# A minibinder against a thioesterase family protein

The target was a thioesterase family protein from the Terrabacteria group, possibly one domain of a longer chain. Its binding site comprised an exposed strand edge and the helices and loops beside it.

Target sequence: MDYNLKLGMKYISKKIVKEEDTAAKFGSGDIYVFSTPSMVGLMENAAMNAVQSELGEKYSTVGIHLDVKHLAATPMDMEVRAEAMLKEIDGKKLVFWIEVFDEKKKIGEGYHSRFIIDKEKFMNKINMK

Starting minibinder, 67 residues: MKLRIVAYVDFDGGDELPAIYDIEADEPLSDAEIEEFIELIRQHPLSEFEEYGVTEEDVEIKEVEYV

A model of the two together, with the target as the first chain:
């Protein structure tokens, strides 16, 4: 076993909401609030990074399930953060609890599952075609 | 209201990994927001596997519906 993951490993991903992160980017009028897809991307980033340093260069993770709620709107130019914590390890399946906050309130939450892959074995399968 | 998007990444060799997105928000996502999700889903495997030859053609969206 080339890695040692432990429950409670965590990471916080942060960003400032920019125009490209809002619903207005996609022609939804002048609604400049943090989009649900952008929040999901931040959540996945936090979960991936919570374990990646322990996995090293030999392993990575891929997302297989995300079950989340977007609870509140956040205006442009405000900071948002996703806080991911490893809650369950079931073989190569990892389950994270993730909470998302803006500067004033909790704006999202949910569970995200990722699967550990061996990069070399994974690439050998892809290249066999 | 919960939106479900089901995608599969087809890794040449017959292996597939499902990615299931279950999203709940106070209001239904607009068509534009759903398109953004689909774009993100297609690009997410690319960013993790681009150097290994996985392309957006390897990502198939199987389901987009409210449940």
């Amino acid at each position: 076993m080339d890695y040692n993951l432990k429950l409670g490993m965590k990471y916080i991903s942060k960003k400032i909401v920019k125009e490209e992160d809002t619903a207005a980017k996609f022609g939804s009028g002048d609604i400049y609030v943090f989009s649900t897809p952008s929040m999901v991307g931040l959540m996945e980033n936090a979960a991936m990074n919570a374990v990646q340093s322990e996995l090293g260069e030999k392993y990575s993770t891929v997302g297989i399930h995300l079950d989340v709620k977007h609870l509140a709107a956040t205006p442009m130019d405000m900071e948002v953060r996703a806080e991911a914590m490893l809650k369950e390890i079931d073989g190569k399946k990892l389950v994270f609890w993730i909470e998302v906050f803006d500067e004033k309130k909790k704006i999202g939450e949910g569970y995200h599952s990722r699967f550990i892959i061996d990069k070399e074995k994974f690439m050998n399968k892809i290249n066999m075609k | 209201m919960k939106l479900r998007i089901v995608a599969y990444v087809d890794f040449d060799g017959g292996d597939e990994l499902p990615a299931i997105y279950d999203i709940e928000a106070d209001e239904p996502l607009s068509d534009a927001e759903i398109e953004e999700f689909i774009e993100l889903i297609r690009q997410h495997p690319l960013s993790e596997f681009e150097e290994y030859g996985v392309t957006e053609e390897d990502v198939e969206i199987k389901e987009v519906e409210y449940v």

The binder's second strand paired with target residues I64 to H70, while its helix lay across target P37, V40 and V62. All structures and effects of replacements were inferred by computation, not measured. Each mutant was compared with its parent, the best design up to that point.

## E36S+E48I

Binder E36 touched target F26 and P37 and hydrogen-bonded to S35, while binder E48 formed a salt bridge with target R114. The pair was predicted to enhance affinity and became the parent.

Both polar interactions disappeared, but binder I48 now lay against target S60, V62 and K119. Nonpolar packing there may have outweighed the salt bridge, although neither replacement was tested alone.

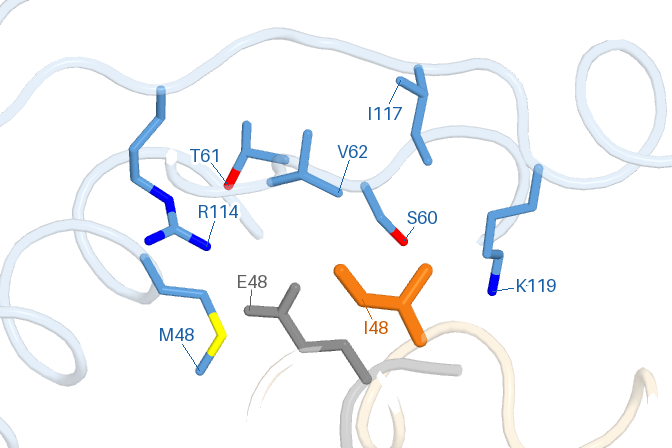
E48I near target S60, V62, R114 and K119, with the old side chain gray, the new one orange and target residues blue. Throughout, dashed lines are the polar contacts of just the one model drawn; the text follows the consensus of the predictions, so the two can differ.

## L29E+S36T+F37Y

Binder L29 rested on target T36, binder S36 on target F26 and P37, and binder F37 on target P37 and V40. Binding was expected to fall sharply, so the parent stayed.

Binder E29 only grazed the target, whereas the threonine and tyrosine kept their predecessors' contacts. Lost leucine packing, or a hydroxyl on a nonpolar patch, could have been responsible.

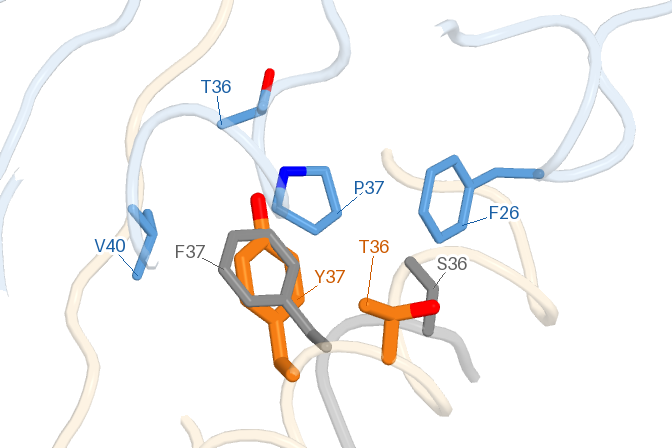
F37Y and S36T beside target F26, T36, P37 and V40.

## G13N+A32E+H44D

Binder G13 had no stable contact, A32 touched target F26, and binder H44 skimmed target V62, G63 and R114. These replacements made for a better predicted binder and were carried forward.

Binder N13 reached target I126, while E32 lost contact. Binder D44 formed a salt bridge with target R114 and a hydrogen bond to the G63 backbone. These plausibly offset the like charge of nearby target E44, though the credit could not be divided.

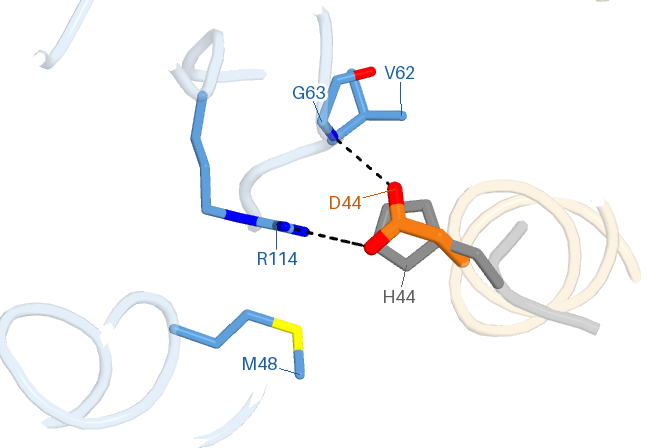
H44D beside target V62, G63 and R114.

## F37L+E56I

Binder F37 covered target T36, P37 and V40, while binder E56 sat in a loop without lasting target contact. The modelled complex was likely looser than the parent's, and the mutant was dropped.

Binder L37 kept target P37 and V40 but lost T36, and I56 remained off the interface. The contacts did not establish which replacement was costly.

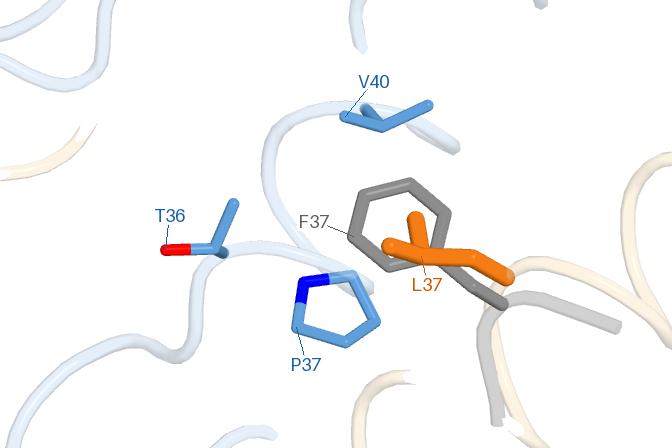
F37L beside target T36, P37 and V40.

## Y21R+F37H+Y52M

Binder Y21 touched target L66, binder F37 covered target T36, P37 and V40, and binder Y52 met target K119 and M123. The combination was predicted to reduce affinity greatly and was discarded.

Binder R21 gained a salt bridge to target E44, and M52 traded target K119 for F122. Binder H37 lost target V40, and the backbone bond to target H70 disappeared. Polar histidine may have suited the proline and valine surface poorly.

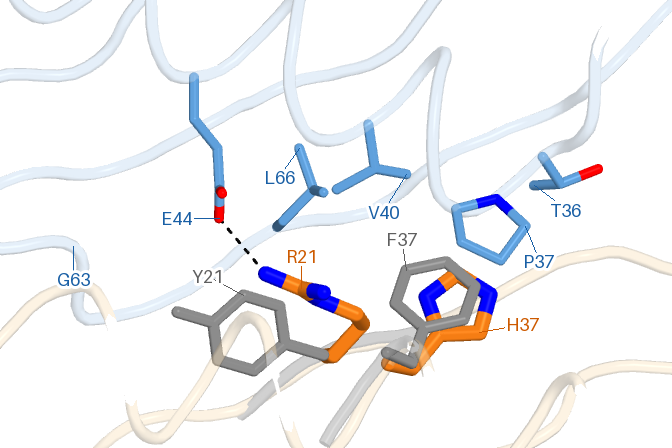
F37H and Y21R near target P37, V40, E44 and L66.

## E24K+E33L

Binder E24 made backbone hydrogen bonds with target V68 and H70 and lay against K69. Binder E33 touched target A23 and P37. Expected binding dropped far below that of the parent, which was retained.

Binder K24 lost the bond to target H70, and L33 shifted from target A23 to F26. A lysine beside target K69 may have loosened the end of the strand pairing.

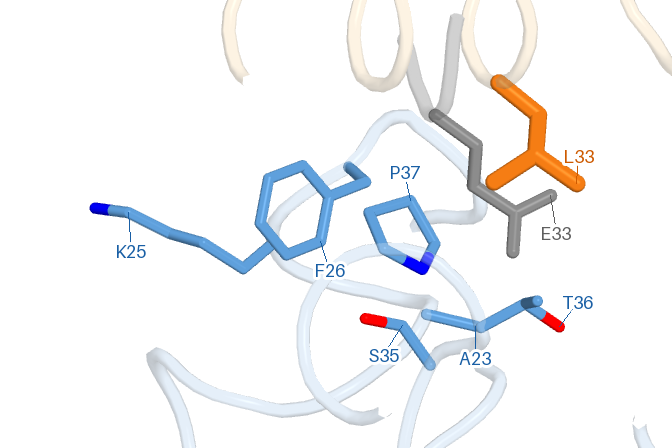
E33L near target A23, K25, F26 and P37.

## P18N+E24A+E33Q

Binder P18 brushed target G63 and I64, E24 paired with target V68 and H70, and E33 met target A23 and P37. The result was a much worse predicted binder and was set aside.

Binder N18 remained peripheral and Q33 kept the glutamate's contacts, but A24 lost the bond to target H70. Since alanine did this as well as lysine, removing the acid near target K69 may have been the common problem. Both mutants, however, also lacked binder E33.

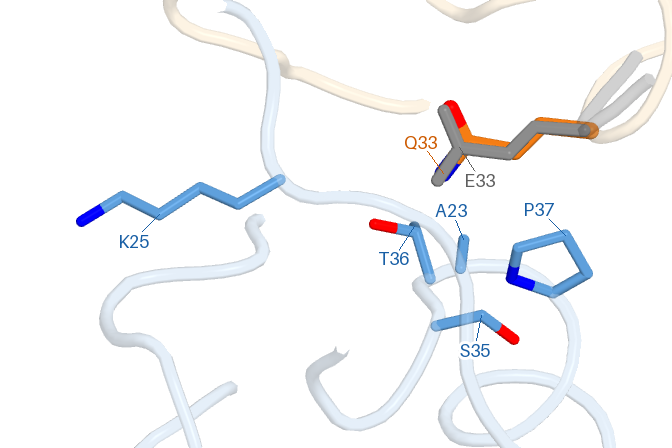
E33Q near target A23, K25 and P37.

## F11L+D22K

Binder F11 rested on target F122 and I126. Binder D22 paired through its backbone with target L66 and V68, close to the like-charged D67. The predicted complex was much looser, leaving the parent in place.

Binder L11 scarcely reached target F122. K22 kept the backbone bonds but formed no salt bridge with target D67, and binder K2 lost its own. Reduced nonpolar coverage and that lost charge pair were both plausible causes.

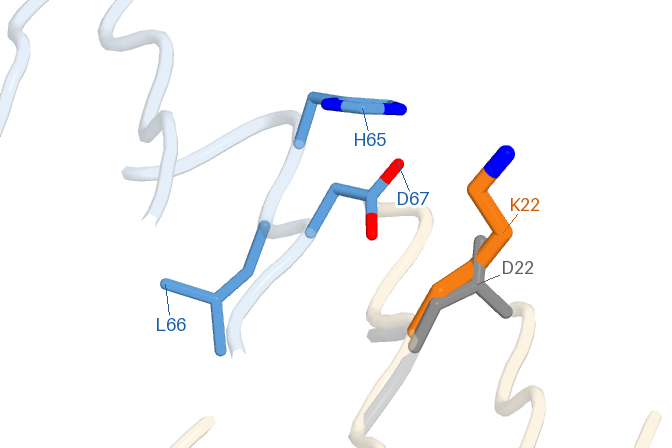
D22K beside target H65, L66 and D67.

## K2N+F11L

Binder K2 formed a salt bridge with target D67, and binder F11 contacted target F122 and I126. This pair was computed to be strongly affinity-reducing and was not kept.

Binder N2 made no stable contact, and L11 touched I126 but not F122 on the target. Leucine again seemed too small to span that surface, although both F11L mutants also lost the salt bridge to target D67.

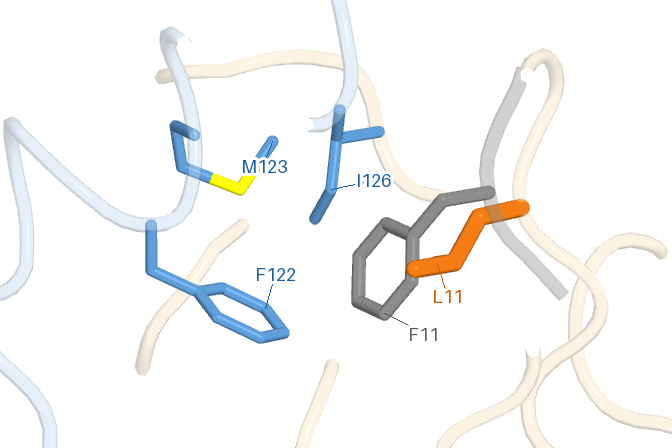
F11L beside target F122, M123 and I126.

## K2R+L17I+P18Y

Binder K2 paired with target D67, L17 lay on target V62, and P18 skirted target G63 and I64. Binding was expected to decrease steeply, and the parent stood.

Binder R2 kept the salt bridge, I17 kept target V62, and Y18 hardly met the target, so these contacts explained little. Both replacements of binder P18 came in poor mutants, suggesting that proline might help shape the strand.

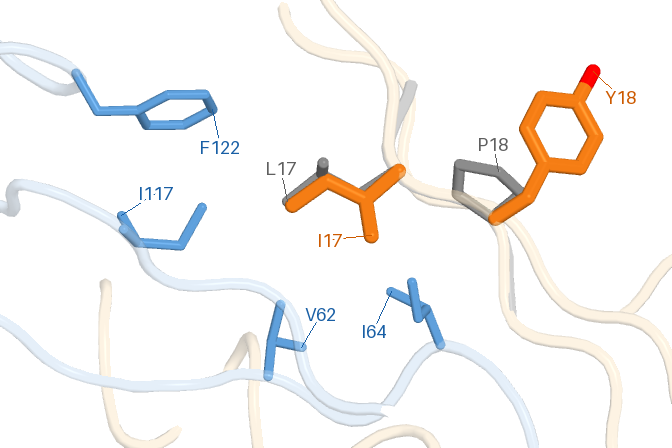
L17I and P18Y near target V62, I64, I117 and F122.

## S36Q+F37L+I48V

Binder S36 touched target P37, binder F37 covered target T36, P37 and V40, and binder I48 met target S60, V62 and K119. The mutant made a better predicted binder and became the parent.

Binder Q36 and V48 kept the earlier contacts, while L37 again gave up target T36. Elsewhere, binder I23 reached target V40 and Y21 hydrogen-bonded to target E44. Smaller side chains may have let the surfaces settle together. F37L had now appeared in both a gain and a loss, so its accompanying replacements evidently mattered.

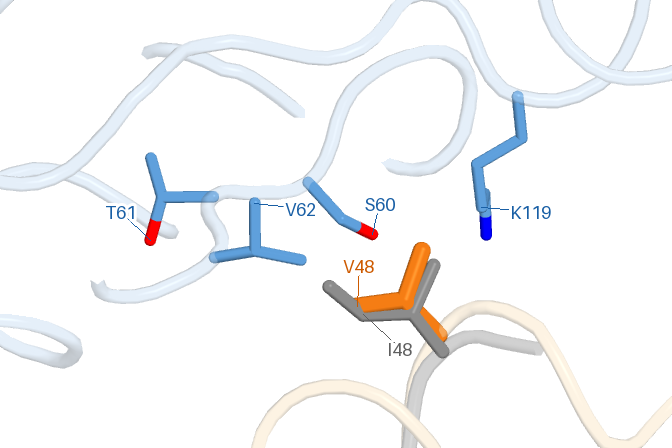
I48V beside target S60, T61, V62 and K119.

## Y21R+D44E+Y52M

Binder Y21 contacted target E44 and L66, binder D44 bonded to target G63 and R114, and binder Y52 touched target K119 and M123. The modelled complex was about as tight as that of the parent, which stayed.

Binder R21 formed a salt bridge with target E44, the binder's new glutamate kept the aspartate's bonds, and M52 lay on target F122 and M123. Y21R and Y52M were thus tolerable here, casting more suspicion on F37H in the earlier mutant, although the parents differed.

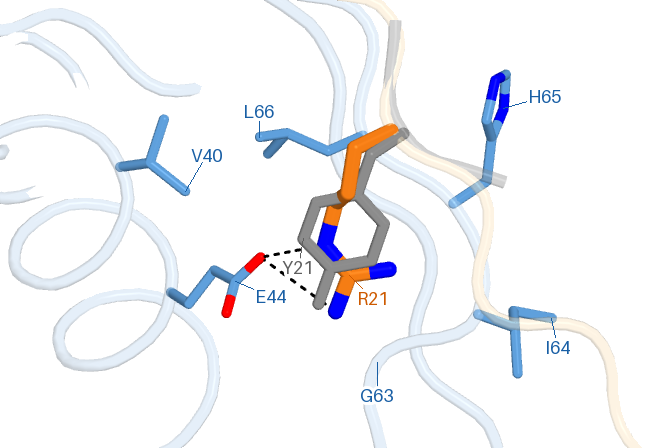
Y21R near target V40, E44 and L66.

## F11N+N13L

Binder F11 covered target F122 and I126, and binder N13 also touched I126. The pair was predicted to reduce affinity and was rejected.

Binder N11 lost stable contact, and L13 only brushed target F122. As with F11L, removing the aromatic ring probably left this nonpolar helix face poorly covered.

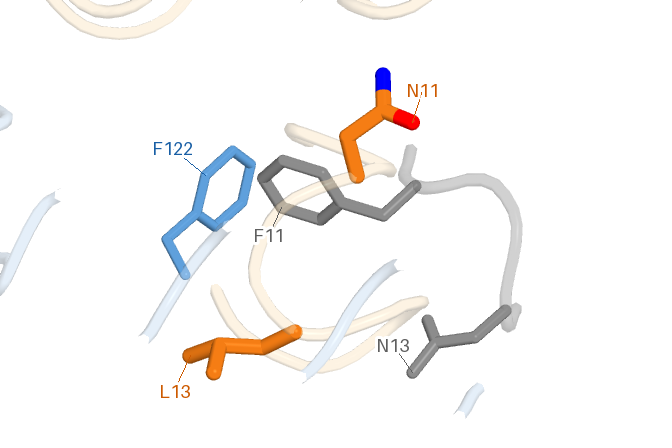
N13L and F11N near target F122, with the old binder laid onto the new pose.

## N13L+D22A+D26S

Binder N13 touched target I126, D22 paired with target L66 and V68, and D26 grazed target H70 and L71. Expected binding decreased greatly, so the parent remained.

Binder L13 now met target F122, K125, I126 and K129, A22 kept the backbone bonds, and S26 stayed marginal. Binder I23 lost target V40, and F49 lost target V62. The added packing did not rescue the mutant, and the cause of the decline was unclear.

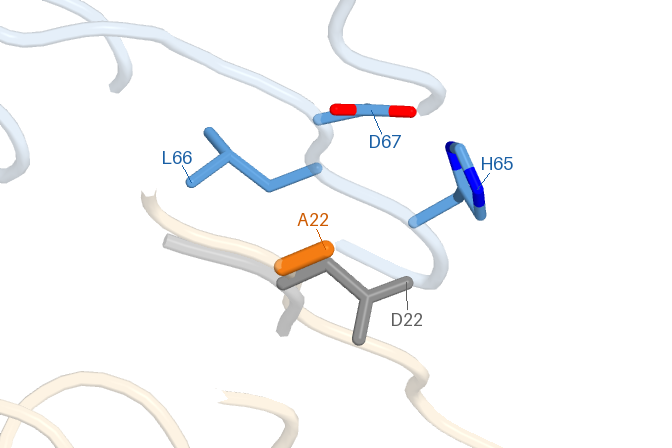
D22A beside target H65, L66 and D67.

## I20E+D22N+L40I

Binder I20 paired with target I64 and L66, and D22 with target L66 and V68. Binder L40 touched target P37, V40 and G41. Predicted binding was essentially unchanged, and the parent was kept.

Binder E20 and N22 preserved the pairing, and N22 added a hydrogen bond to the target L66 backbone. Binder I40 retained only target P37. Asparagine, close to aspartate in shape, may have fitted where lysine and alanine did not, though gains and losses could also have cancelled.

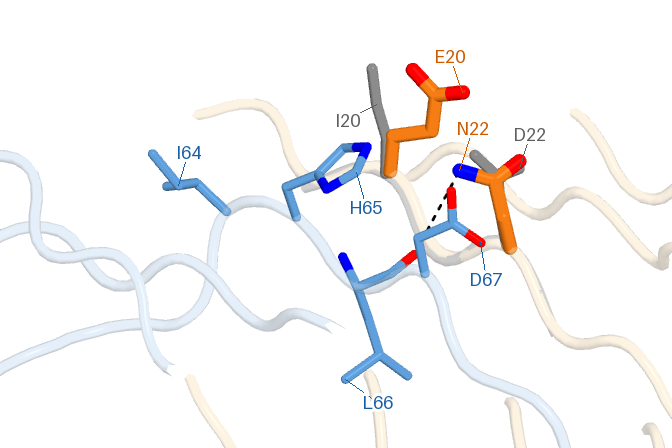
D22N and I20E along target I64, H65, L66 and D67.

## N13D+I20L+D44E

Binder N13 touched target I126, I20 paired with the target strand beside H65, and binder D44 bonded to target G63 and R114. The computed complex was likely looser, and the mutant was abandoned.

Binder D13 lost target I126 and barely reached K125. L20 and the new glutamate kept their predecessors' bonds, but binder V48 lost target S60 and K119. Since D44E had also appeared in a neutral mutant, it was not clearly to blame.

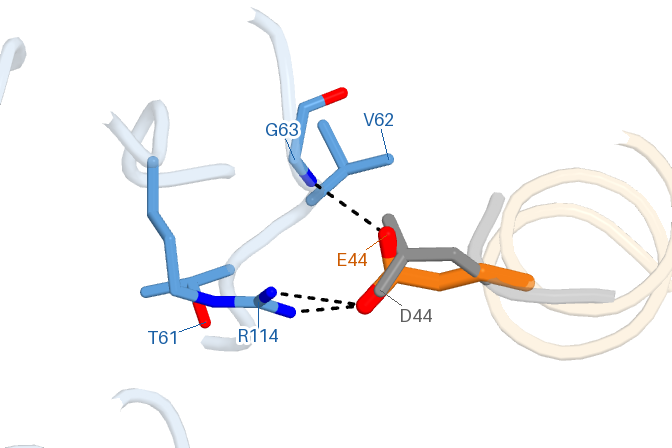
D44E beside target T61, V62, G63 and R114.

## D12E+Q36N+L37V

Binder D12 skimmed target I126, binder Q36 touched target P37, and binder L37 met target P37 and V40. The combination was predicted to be roughly affinity-neutral and did not displace the parent.

Binder E12 had no stable contact, while N36 and V37 both touched target P37. Valine lost target V40 at little apparent cost, so that lost contact alone was unlikely to explain the F37H mutant. Polarity remained the likelier problem.

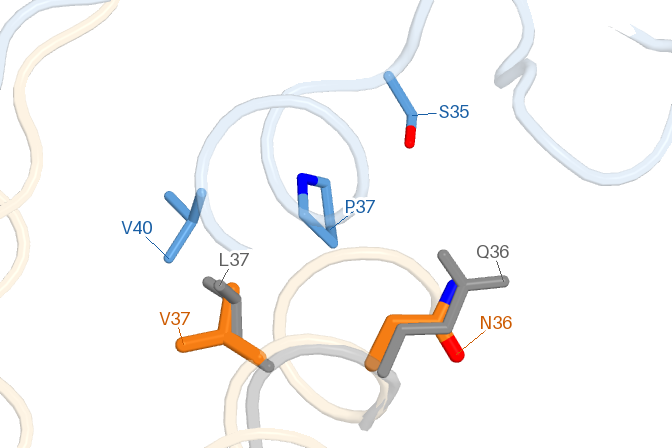
L37V and Q36N beside target S35, P37 and V40.

## The best design and what the target wanted

The best design came from S36Q+F37L+I48V and differed from the start by G13N+A32E+E36Q+F37L+H44D+E48V. It was predicted to bind far better than the start, with a confidently modelled interface.

Final sequence: MKLRIVAYVDFDNGDELPAIYDIEADEPLSDEEIEQLIELIRQDPLSVFEEYGVTEEDVEIKEVEYV

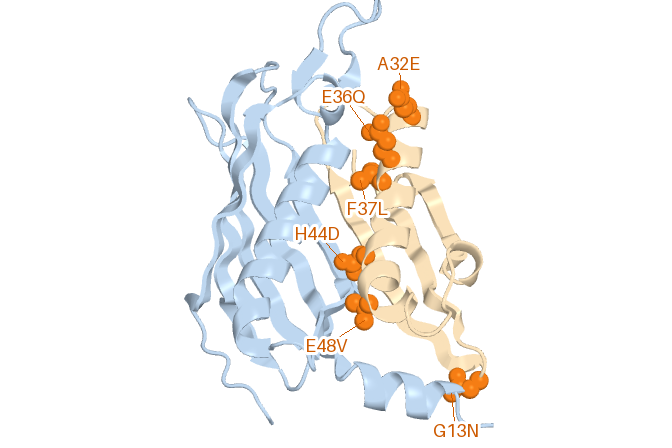
The final complex, with the target pale blue, the binder pale orange and side chains that differ from the start as orange spheres.

Because replacements always came in groups, preferences at single positions remained inferences. The predictions favored intact backbone pairing of binder positions 20, 22 and 24 with target I64 to H70. Position 20 tolerated glutamate, position 22 suited aspartate or asparagine, and position 24 did best as glutamate beside target K69. Binder K2 supplied a salt bridge to target D67.

Around that strand, the predictions favored nonpolar packing: phenylalanine at binder 11 on target F122 and I126, leucine or valine at binder 37 on target P37, and valine or isoleucine at binder 48 on target V62. Binder L29 and F49 extended this coverage. An acid at binder 44 suited target R114 and the G63 backbone.

The predictions argued against shrinking binder F11, placing tyrosine or histidine at binder 37, or placing lysine or alanine at binder 22 or 24. Replacing binder K2, N13, P18, L29 or E33 also accompanied predicted losses, even when the new side chain kept or added contacts.